What an immunity protein 35 domain from Bifidobacterium asks of an antibody

A tryptophan on a helix is the landmark of this site, because the starting antibody touches it with both of its chains. Around it lie a phenylalanine and a methionine, a loop rich in proline and glycine, and strands that offer a glutamine and exposed backbone. The target is an immunity protein 35 domain-containing protein from Bifidobacterium. Nothing here was measured in a binding experiment: structures and outcomes alike are a prediction model's output.

Target sequence: MDIHEAIKLAEQVYPNMGVFGAAQNDVAWIFGLDFKTAENHPSEVGLPQIAVDKQDGSIHQLTPGTDAFWHYMTPDTEEVPLSSL

Starting antibody, heavy and light variable domains: VH: QVQLVESGGGVVQPGGSLRLSCAASGFTFSKYAMHWVRQVPGKGLEWVAIIYWSTGSTYYADSVQGRFTISRDNSKKTLFLRMNSLRAEDTAVYYCAKSRYVDSGFEYWGQGTLVTVSS VL: DIQMTQSPSTLSASVGDRVTITCRASQGVSNHLAWYQQKPGKAPKLLIYKASTLHSGVPSRFSGSGSGTEFTLTITSLQPEDFATYYCQQDYAFPTFGQGTKVEIK

This is the structural model for those sequences.
């Protein structure tokens, strides 16, 4: 799937958030998520990241110490500038 | 050669705010996760926060969640820590640190900047 | 959080001694374990990452072993510059450090 399809899937699962950063590797699209409004993000911190599996479109939180993190966060992960979309 | 230089430490009252900076050089800043780690003088080390290179995503230790904000400016090769609602237990030397890609230890550290929170 | 426990807390040794420091994790961290050296007034210095990989420029007298929950740092022939405090750290999950082991001159 292409990055635009992956963004749509991510935003369906996290409707109060939008993609502020993107990256990829061979197995996944990786998105950083931010709250769409200040009211949804009062004093909360942390801008989580998620993976969208390129093969099956499944969505995984990439919290350090999870199986998903170690599966999808590979050393060859490269930034995808959002300006290039 | 890699260099990390922290600044912005000082003395502040409880409830106050401070902004730390870390100037980086000698490596491609935008390709690495960056961290803040703190140490109470004469005591152990506590990880504070991470910002990832890949997406700019951030995570925090429970002890600072909701009060501290890590950020980076890749064009200026600078890491930041905005600290709000400071408490006495936030008194420490704050280090910026570079990991090697994904969780390969903190391979380079700055010399640290002292934050003292006292009335 | 994953708790890291070092032993001993303090160790007295002479130049030339073999020194072993242990580190125990409260849950498995695979090989995601690093060791640091810290001298007074200085930042920590990475010695070993991924449990056993020697960081660039670190003398070969330093070695690390272990996986899962039990790890060791060994200095095979202690040198005068090795009197310092040593920390273990897991980076499997959100990083946590051991409380430190101070290696003192006997």
């Amino acid at each position: 799937m292409d990055i635009h399809e992956a963004i749509k899937l991510a935003e369906q699962v996290y409707p109060n958030m939008g993609v502020f950063g993107a990256a990829q590797n061979d197995v996944a699209w990786i998105f950083g998520l931010d709250f769409k409004t200040a009211e949804n993000h009062p004093s909360e911190v942390g801008l989580p990241q998620i993976a969208v599996d390129k093969q099956d479109g499944s969505i995984h939180q990439l919290t350090p110490g999870t199986d998903a993190f170690w599966h999808y966060m590979t050393p060859d992960t490269e930034e995808v500038p959002l300006s290039s979309l | 050669q890699v260099q990390l230089v922290e600044s912005g430490g000082g003395v502040v009252q409880p409830g106050g705010s401070l902004r730390l900076s870390c100037a980086a050089s000698g490596f491609t800043f935008s390709k690495y996760a960056m961290h803040w780690v703190r140490q109470v003088p004469g005591k152990g080390l506590e990880w504070v926060a991470i910002i990832y290179w890949s997406t700019g995503s951030t995570y925090y230790a429970d002890s600072v969640q909701g009060r501290f904000t890590i950020s980076r400016d890749n064009s200026k090769k600078t890491l930041f820590l905005r600290m709000n609602s400071l408490r006495a237990e936030d008194t420490a030397v704050y280090y910026c640190a570079k990991s090697r890609y994904v969780d390969s230890g903190f391979e380079y550290w700055g010399q640290g900047t002292l934050v003292t929170v006292s009335s | 959080d994953i708790q890291m426990t070092q032993s001993p807390s303090t160790l007295s040794a002479s130049v030339g001694d073999r020194v072993t420091i242990t580190c125990r994790a409260s849950q498995g961290v695979s090989n995601h374990l690093a060791w640091y050296q810290q001298k007074p007034g200085k930042a920590p210095k990475l010695l070993i990452y991924k449990a056993s990989t020697l960081h660039s420029g670190v003398p070969s007298r330093f070695s690390g072993s272990g996986s899962g929950t039990e790890f060791t740092l060994t200095i095979t022939s202690l040198q005068p510059e090795d009197f310092a405090t040593y920390y273990c750290q897991q980076d499997y999950a959100f990083p946590t450090f051991g409380q430190g082991t101070k290696v003192e001159i006997k």

Residues are numbered sequentially along each chain. The tryptophan is target W70, met at the start by heavy-chain V102 and D103 and light-chain H32 and Y92. Heavy-chain Y52, T55, S57, T58 and Y59, all in the second heavy-chain loop, cover the strands and the neighboring loop. Each trial tests its mutations on the incumbent, the best design so far.

Problem: Is this binder improved by heavy-chain Y59E and D103W with light-chain Y92H?

Solution: It appears not; predicted binding worsens by a large margin, and the incumbent stays. Y59 packs on target P48 and P64 and its side chain bonds to the backbone of Q49, while D103 and Y92 both meet W70. The model does not place the three new side chains reliably, so their contacts cannot be compared. A charged E in place of an aromatic ring beside two prolines is a plausible part of the trouble.

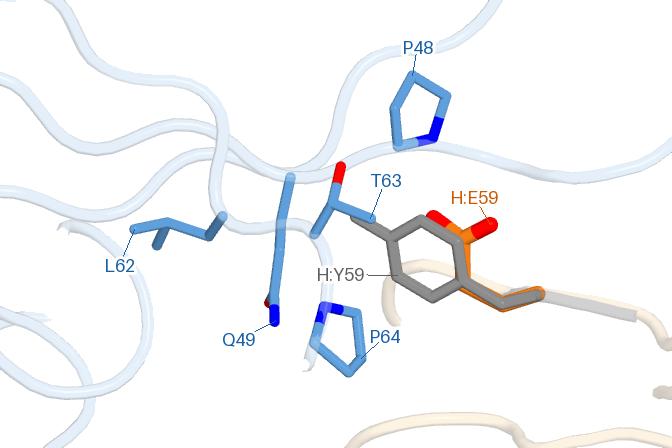
Heavy-chain Y59E laid onto the earlier design's pose, with the old side chain gray, the new one orange and target P48, Q49, L62, T63 and P64 blue. Dashes in these pictures mark polar contacts in a single prediction; the description keeps to bonds found in a majority of the models.

Problem: Is the binding of the binder to the target lower or higher after heavy-chain Y101F and V102T with light-chain D91S?

Solution: Higher, by prediction, and this design becomes the incumbent. In the third heavy-chain loop, Y101 only grazes target P75, whereas F101 packs against it. V102 covers F69, W70 and M73; T102 keeps just light contact with the first two. Light-chain S91 grazes W70, as D91 did. The less polar ring at 101 may suit P75, but the three mutations are not separated.

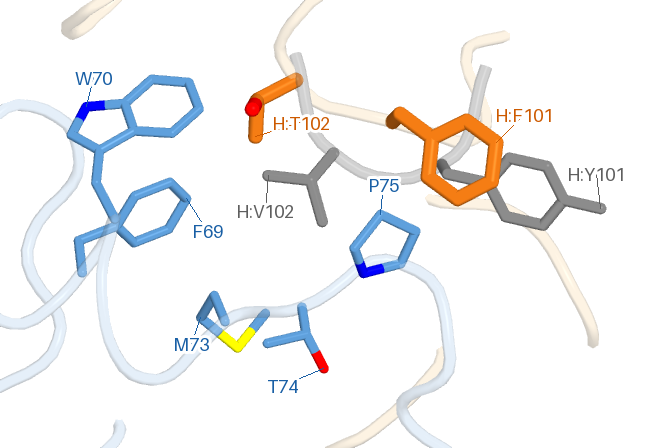
Heavy-chain Y101F and V102T beside target F69, W70, M73, T74 and P75.

Problem: Are heavy-chain F29S, S30N and S54P likely to strengthen binding?

Solution: Yes, likely, and the trio is carried forward. S30, in the first loop, has no steady contact, while N30 hydrogen-bonds to target E79. S54, in the second loop, lightly touches several residues; P54 packs on E79. Position 29 makes no steady contact before or after. F101 also gains T77, though T55 loses its packing on I30 and S57 its bond to the backbone of L47. N's polar side chain probably suits E79, but credit remains shared.

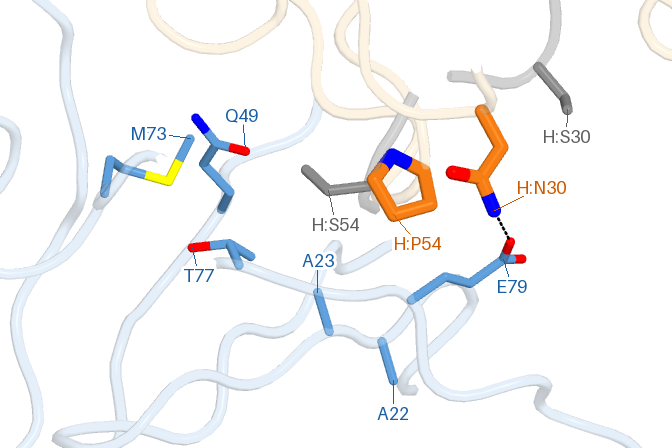
Heavy-chain S54P and S30N beside target A22, A23, Q49, M73, T77 and E79.

Problem: Is this binder improved by light-chain Y92H, A93P and F94W?

Solution: It appears not; the predicted loss is large and the incumbent stands. All three sit in the third light-chain loop. Y92 pairs backbone to backbone with target G65, bonds through its backbone to W70 and packs on both. H92 keeps only the packing on W70. P93 now packs on G65, and W94 covers T63 and P64 as F94 did. Rigid proline may disturb the loop's backbone bonding, though the trial does not isolate it.

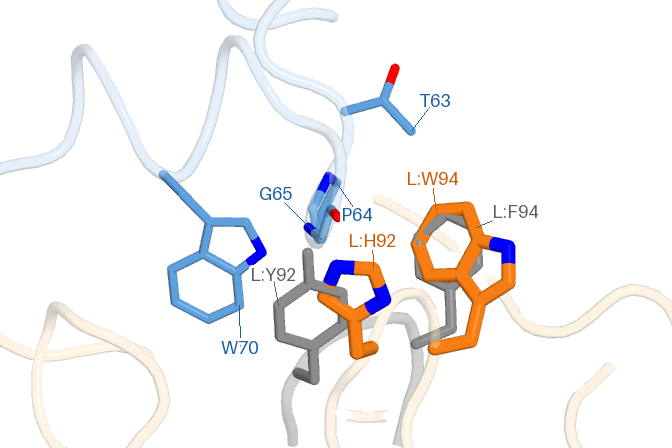
Light-chain Y92H and F94W beside target T63, P64, G65 and W70.

Problem: Is the binding of the binder to the target lower or higher after heavy-chain T55L, S57F and T58Y?

Solution: Lower, by a large predicted margin, so the incumbent is kept. T55 gives up its hydrogen bond to target Q49, and L55 packs on G21, A22 and I30 instead. S57 loses its side-chain bonds to the backbone of P48 and Q49, while F57 spreads over I30, F31, G32, Q49 and M73. T58 loses both its backbone pairing and its side-chain bond with L47; Y58 merely packs there. The added nonpolar contact seemingly does not repay the lost polar bonds.

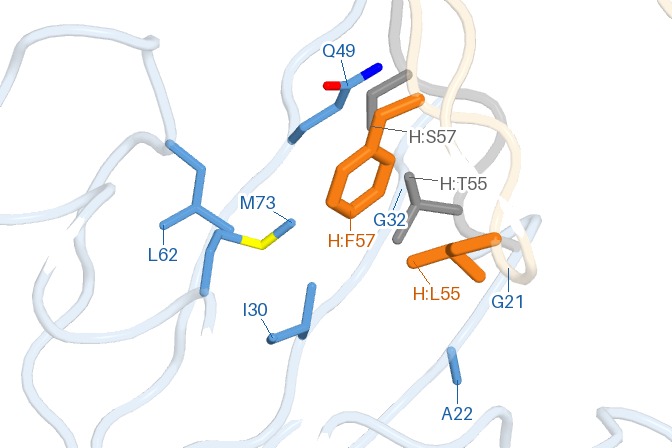
Heavy-chain S57F and T55L beside target G21, A22, I30, G32, Q49, L62 and M73.

Problem: Are heavy-chain T58V, F101H and T102E likely to strengthen binding?

Solution: No, together they probably weaken it, and the incumbent remains. V58 loses both bonds with target L47 and packs on G46. H101 has no steady contact where F101 packed on M73 and T77. E102 gains packing on F69, W70 and M73, yet the design still ranks lower. V's side chain cannot form T's hydrogen bond, which fits the loss at 58, but the shares are unknown.

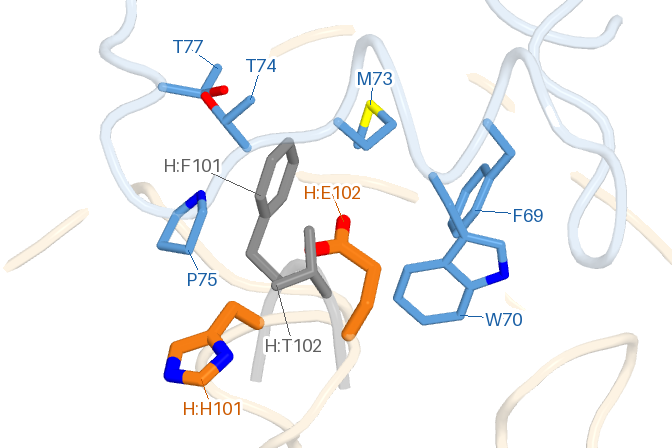
Heavy-chain T102E and F101H beside target F69, W70, M73, T74, P75 and T77.

Problem: Is this binder improved by heavy-chain T55S, S57N and T58K?

Solution: It appears not; modelled binding is far worse and the incumbent holds. S55 preserves the bond to target Q49. N57 still bonds to the backbone of P48, but trades the bond at Q49 for one at L47. K58 loses both of T58's bonds with L47 and only brushes it and G46. K's long, charged side chain is a likely poor substitute for compact T at this spot.

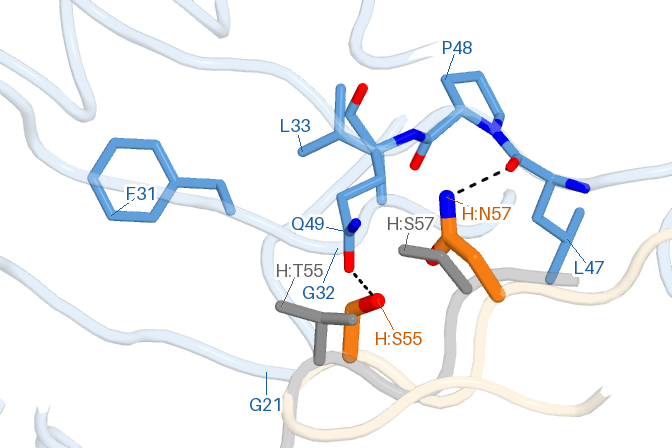
Heavy-chain S57N and T55S beside target G21, F31, G32, L33, L47, P48 and Q49.

Problem: Is the binding of the binder to the target lower or higher after heavy-chain T55S and Y59Q?

Solution: Lower, and by a wide predicted margin; the incumbent is unchanged. S55 again bonds to target Q49 and also packs on it. Y59 bonds through its side chain to the backbone of Q49 and L62 and packs on Q49, T63 and P64. Q59 loses all of that and just skims L47. Losing the aromatic ring probably matters more than the small change at 55, though neither is tested alone.

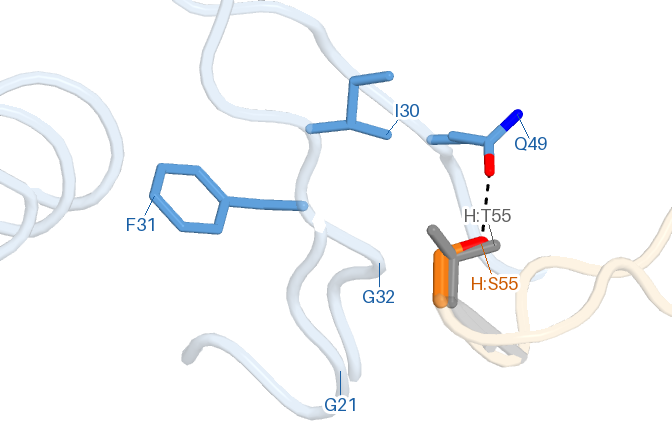
Heavy-chain T55S beside target G21, I30, F31, G32 and Q49.

Problem: Are heavy-chain K31G and F101I with light-chain Y92R likely to strengthen binding?

Solution: No, probably neutral, and the incumbent is retained. K31's salt bridge to target E78 disappears with G31. I101 packs on M73 and T77 just as F101 did. R92 loses the backbone pairing with G65 but bonds to that residue's backbone through its side chain, keeps W70 and forms a salt bridge with D67. One charge pair lost and another gained may roughly cancel.

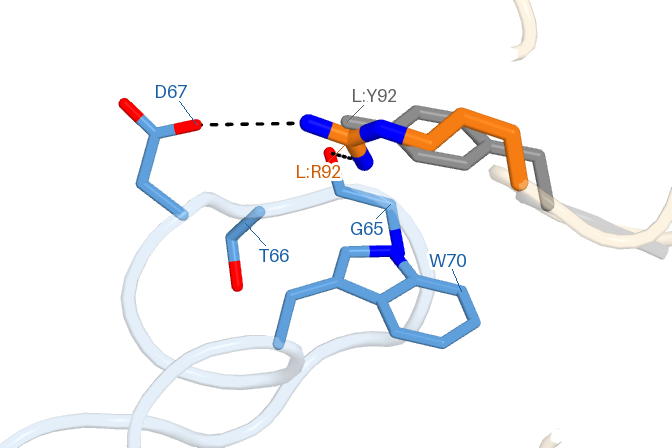
Light-chain Y92R beside target G65, T66, D67 and W70.

Problem: Is this binder improved by heavy-chain Y52D and Y59F with light-chain F94Y?

Solution: It appears not; predicted binding worsens, and the incumbent stays. Y52 packs on target Q49, P64 and F69, while D52 has no steady contact. F59 keeps P64 but loses the bonds to the backbone of Q49 and L62. Y94 holds P64 and drops T63. Heavy-chain W53 gains T77 and E79, evidently too little to compensate. F lacks Y's hydroxyl, which fits the bonds lost at 59.

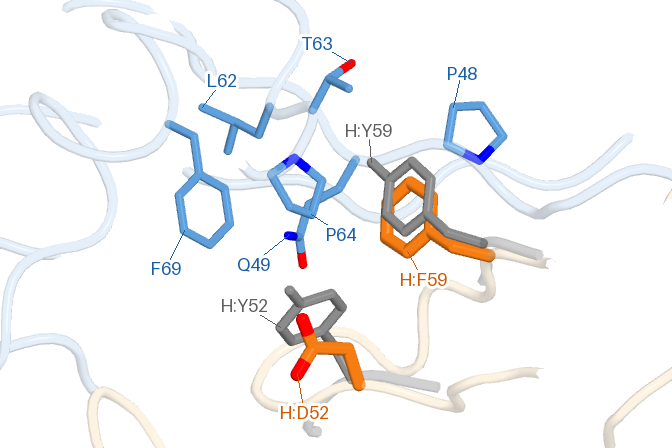
Heavy-chain Y59F and Y52D beside target P48, Q49, L62, T63, P64 and F69.

Problem: Is the binding of the binder to the target lower or higher after heavy-chain Y52Q and Y59V with light-chain Y92H?

Solution: Lower, with a large predicted drop, and nothing is carried forward. Q52 retains only target P64 of Y52's three packing partners. V59 barely reaches P64 and makes none of Y59's bonds. H92 keeps both backbone links, to G65 and W70, but loses its packing on them. The shared theme is less aromatic surface, a plausible cause that cannot be pinned on one position.

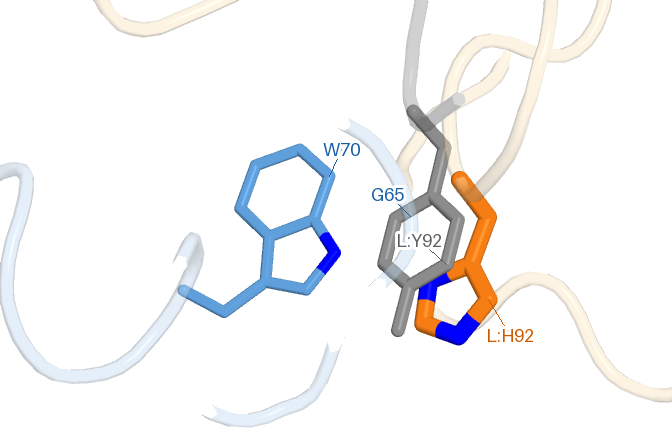
Light-chain Y92H beside target G65 and W70.

Problem: Are heavy-chain N30Y and T58M likely to strengthen binding?

Solution: No, they probably weaken it, so the incumbent survives. Y30 only grazes target E79, to which N30 hydrogen-bonds. M58 keeps the backbone pairing with L47 and packs on it, but the side-chain bond is gone. M cannot replace T's hydroxyl, so each mutation costs a polar contact; which costs more is unknown.

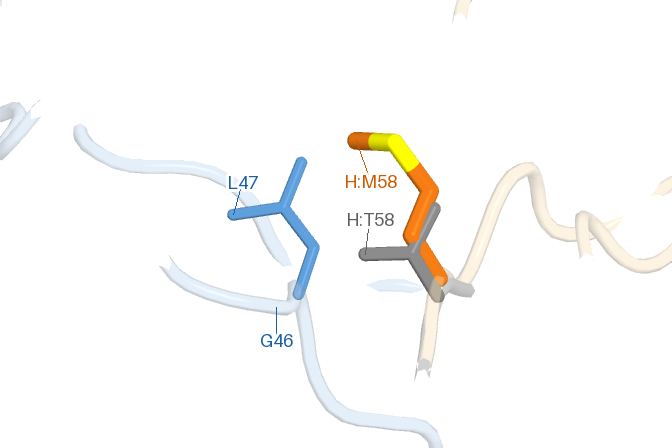
Heavy-chain T58M beside target G46 and L47.

Problem: Is this binder improved by heavy-chain G56D with light-chain F94S?

Solution: It appears not; the model expects far worse binding, and the incumbent is kept. G56 lightly touches target L47, and D56 has no steady contact. F94 packs on T63 and P64, while S94 scarcely meets P64. Y52 gains bonds to Q49 and the backbone of L62, but Y59 loses its bond to the backbone of Q49. Small, polar S likely covers the proline poorly, although G56D may share the blame.

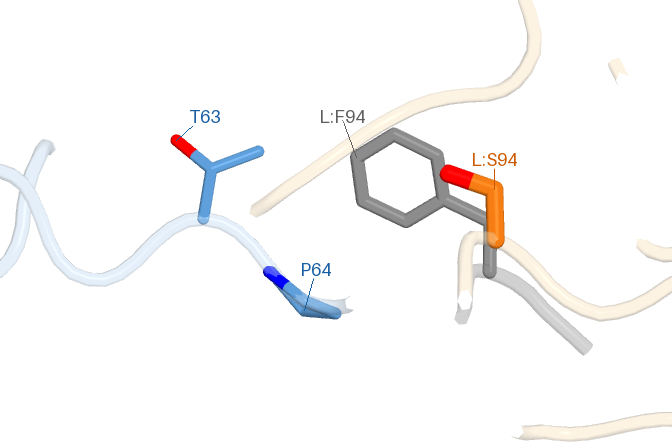
Light-chain F94S beside target T63 and P64.

Problem: Is the binding of the binder to the target lower or higher after heavy-chain K31T with light-chain S91Y?

Solution: Higher, by prediction, and this pair enters the incumbent. T31 gives up K31's salt bridge with target E78 but still packs there, and its side chain bonds to the backbone of T77. Y91 packs on W70, which S91 only grazed. N30 now bonds to the backbone of E79 rather than its side chain. An aromatic ring beside W70 is a natural fit, though the two mutations are not separated.

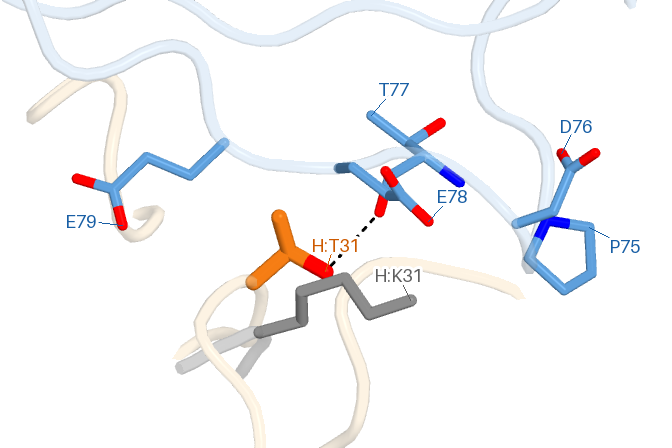
Heavy-chain K31T beside target P75, D76, T77, E78 and E79.

Problem: Are heavy-chain T55I and S57I with light-chain Y92A likely to strengthen binding?

Solution: No, they probably weaken it greatly, and the incumbent remains. I55 loses the hydrogen bond to target Q49 and the packing on I30, F31 and G32, moving to A23 and M73. I57 still packs on Q49 but loses both bonds to the backbone of P48 and Q49. A92 keeps its backbone links to G65 and W70 without the packing. Greasy I cannot make the side-chain bonds of T or S, a likely contributor.

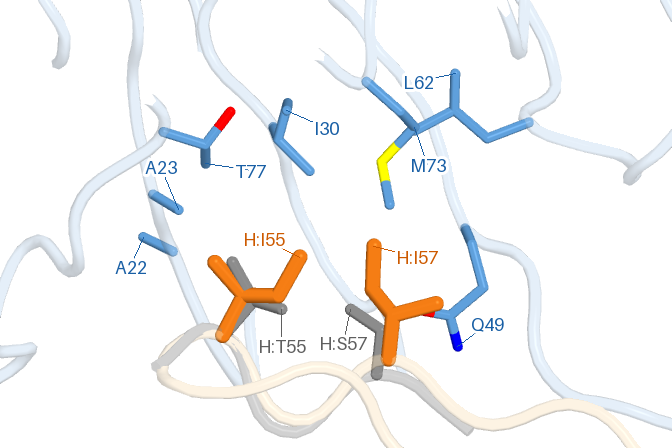
Heavy-chain T55I and S57I, with the old binder laid onto the new pose, beside target A22, A23, I30, Q49, L62, M73 and T77.

Problem: Is this binder improved by heavy-chain Y52F with light-chain Y91F?

Solution: It appears not; predicted binding worsens and the incumbent holds. F52 actually packs more widely, adding target P64 and F69 to Q49 and M73. F91 only grazes W70, where Y91 packed. T31 also loses its bond to the backbone of T77, and F101 its packing on I30. These mixed contacts do not show which change drives the result.

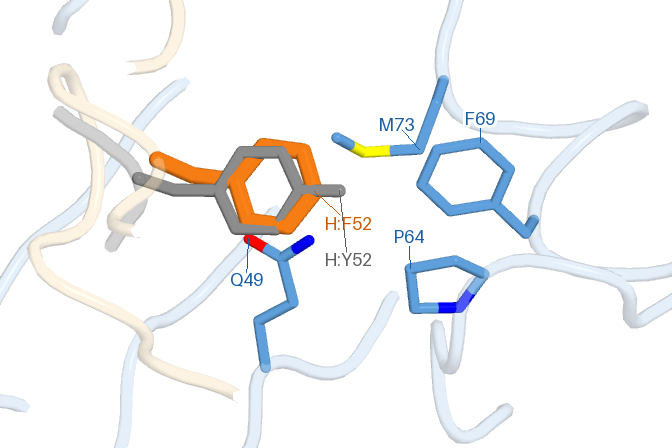
Heavy-chain Y52F beside target Q49, P64, F69 and M73.

Problem: Is the binding of the binder to the target lower or higher after heavy-chain T58F, T102I and D103Y?

Solution: Lower, by prediction, so the incumbent stays. F58 keeps its backbone pairing with target L47 and packs on S43, G46 and L47, but loses the side-chain bond. I102 packs on M73, T74 and P75 exactly as T102 did. Y103 only skims W70, where D103 packed. The missing polar bond at 58 is one plausible cost, not a proven one.

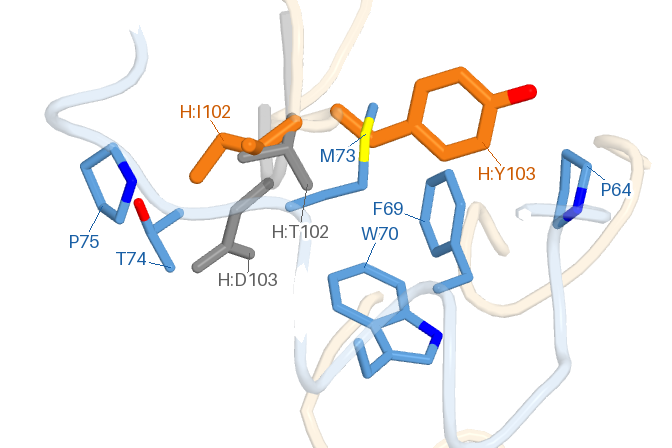
Heavy-chain T102I and D103Y beside target P64, F69, W70, M73, T74 and P75.

The overall best is the design from the trial of K31T and S91Y, predicted to bind far better than the start. It carries heavy-chain F29S, S30N, K31T, S54P, Y101F and V102T, and light-chain D91Y.

Final antibody, heavy and light variable domains: VH: QVQLVESGGGVVQPGGSLRLSCAASGFTSNTYAMHWVRQVPGKGLEWVAIIYWPTGSTYYADSVQGRFTISRDNSKKTLFLRMNSLRAEDTAVYYCAKSRFTDSGFEYWGQGTLVTVSS VL: DIQMTQSPSTLSASVGDRVTITCRASQGVSNHLAWYQQKPGKAPKLLIYKASTLHSGVPSRFSGSGSGTEFTLTITSLQPEDFATYYCQQYYAFPTFGQGTKVEIK

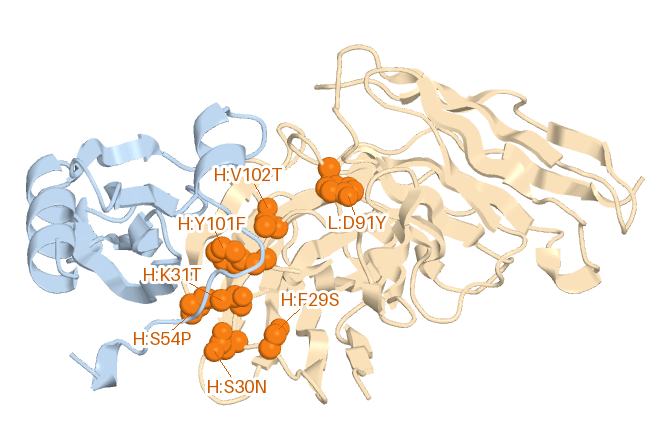
The whole final complex, with the target pale blue, the binder pale orange and the side chains that differ from the start shown as orange spheres.

What does this target want from a binder? The predictions favor small hydroxyl side chains at heavy-chain T55, S57 and T58, which bond to target Q49 and to the backbone of L47, P48 and Q49. Every replacement tried at these positions belongs to a losing combination, including S55, which keeps its bond. Bulky or greasy side chains there are best avoided, and so is K at 58.

The predictions also favor Y at heavy-chain 59, where a ring meets T63 and P64 and a polar group reaches the backbone of Q49 and L62; E, Q, F and V all appear in losing trials. Y52 likewise has no successful substitute among D, Q and F. At 101, a nonpolar side chain suits M73 and T77: F is kept, I appears in a neutral trial, and H loses contact. N30, T31 and P54 suit the edge formed by T77, E78 and E79.

On the light chain, aromatic Y91 and Y92 suit W70, and F94 suits T63 and P64. R92 is the one tolerated alternative, in a neutral trial with other mutations; H and A at 92 appear only in losing ones. Because every trial combines mutations, these are preferences to test singly, not settled rules.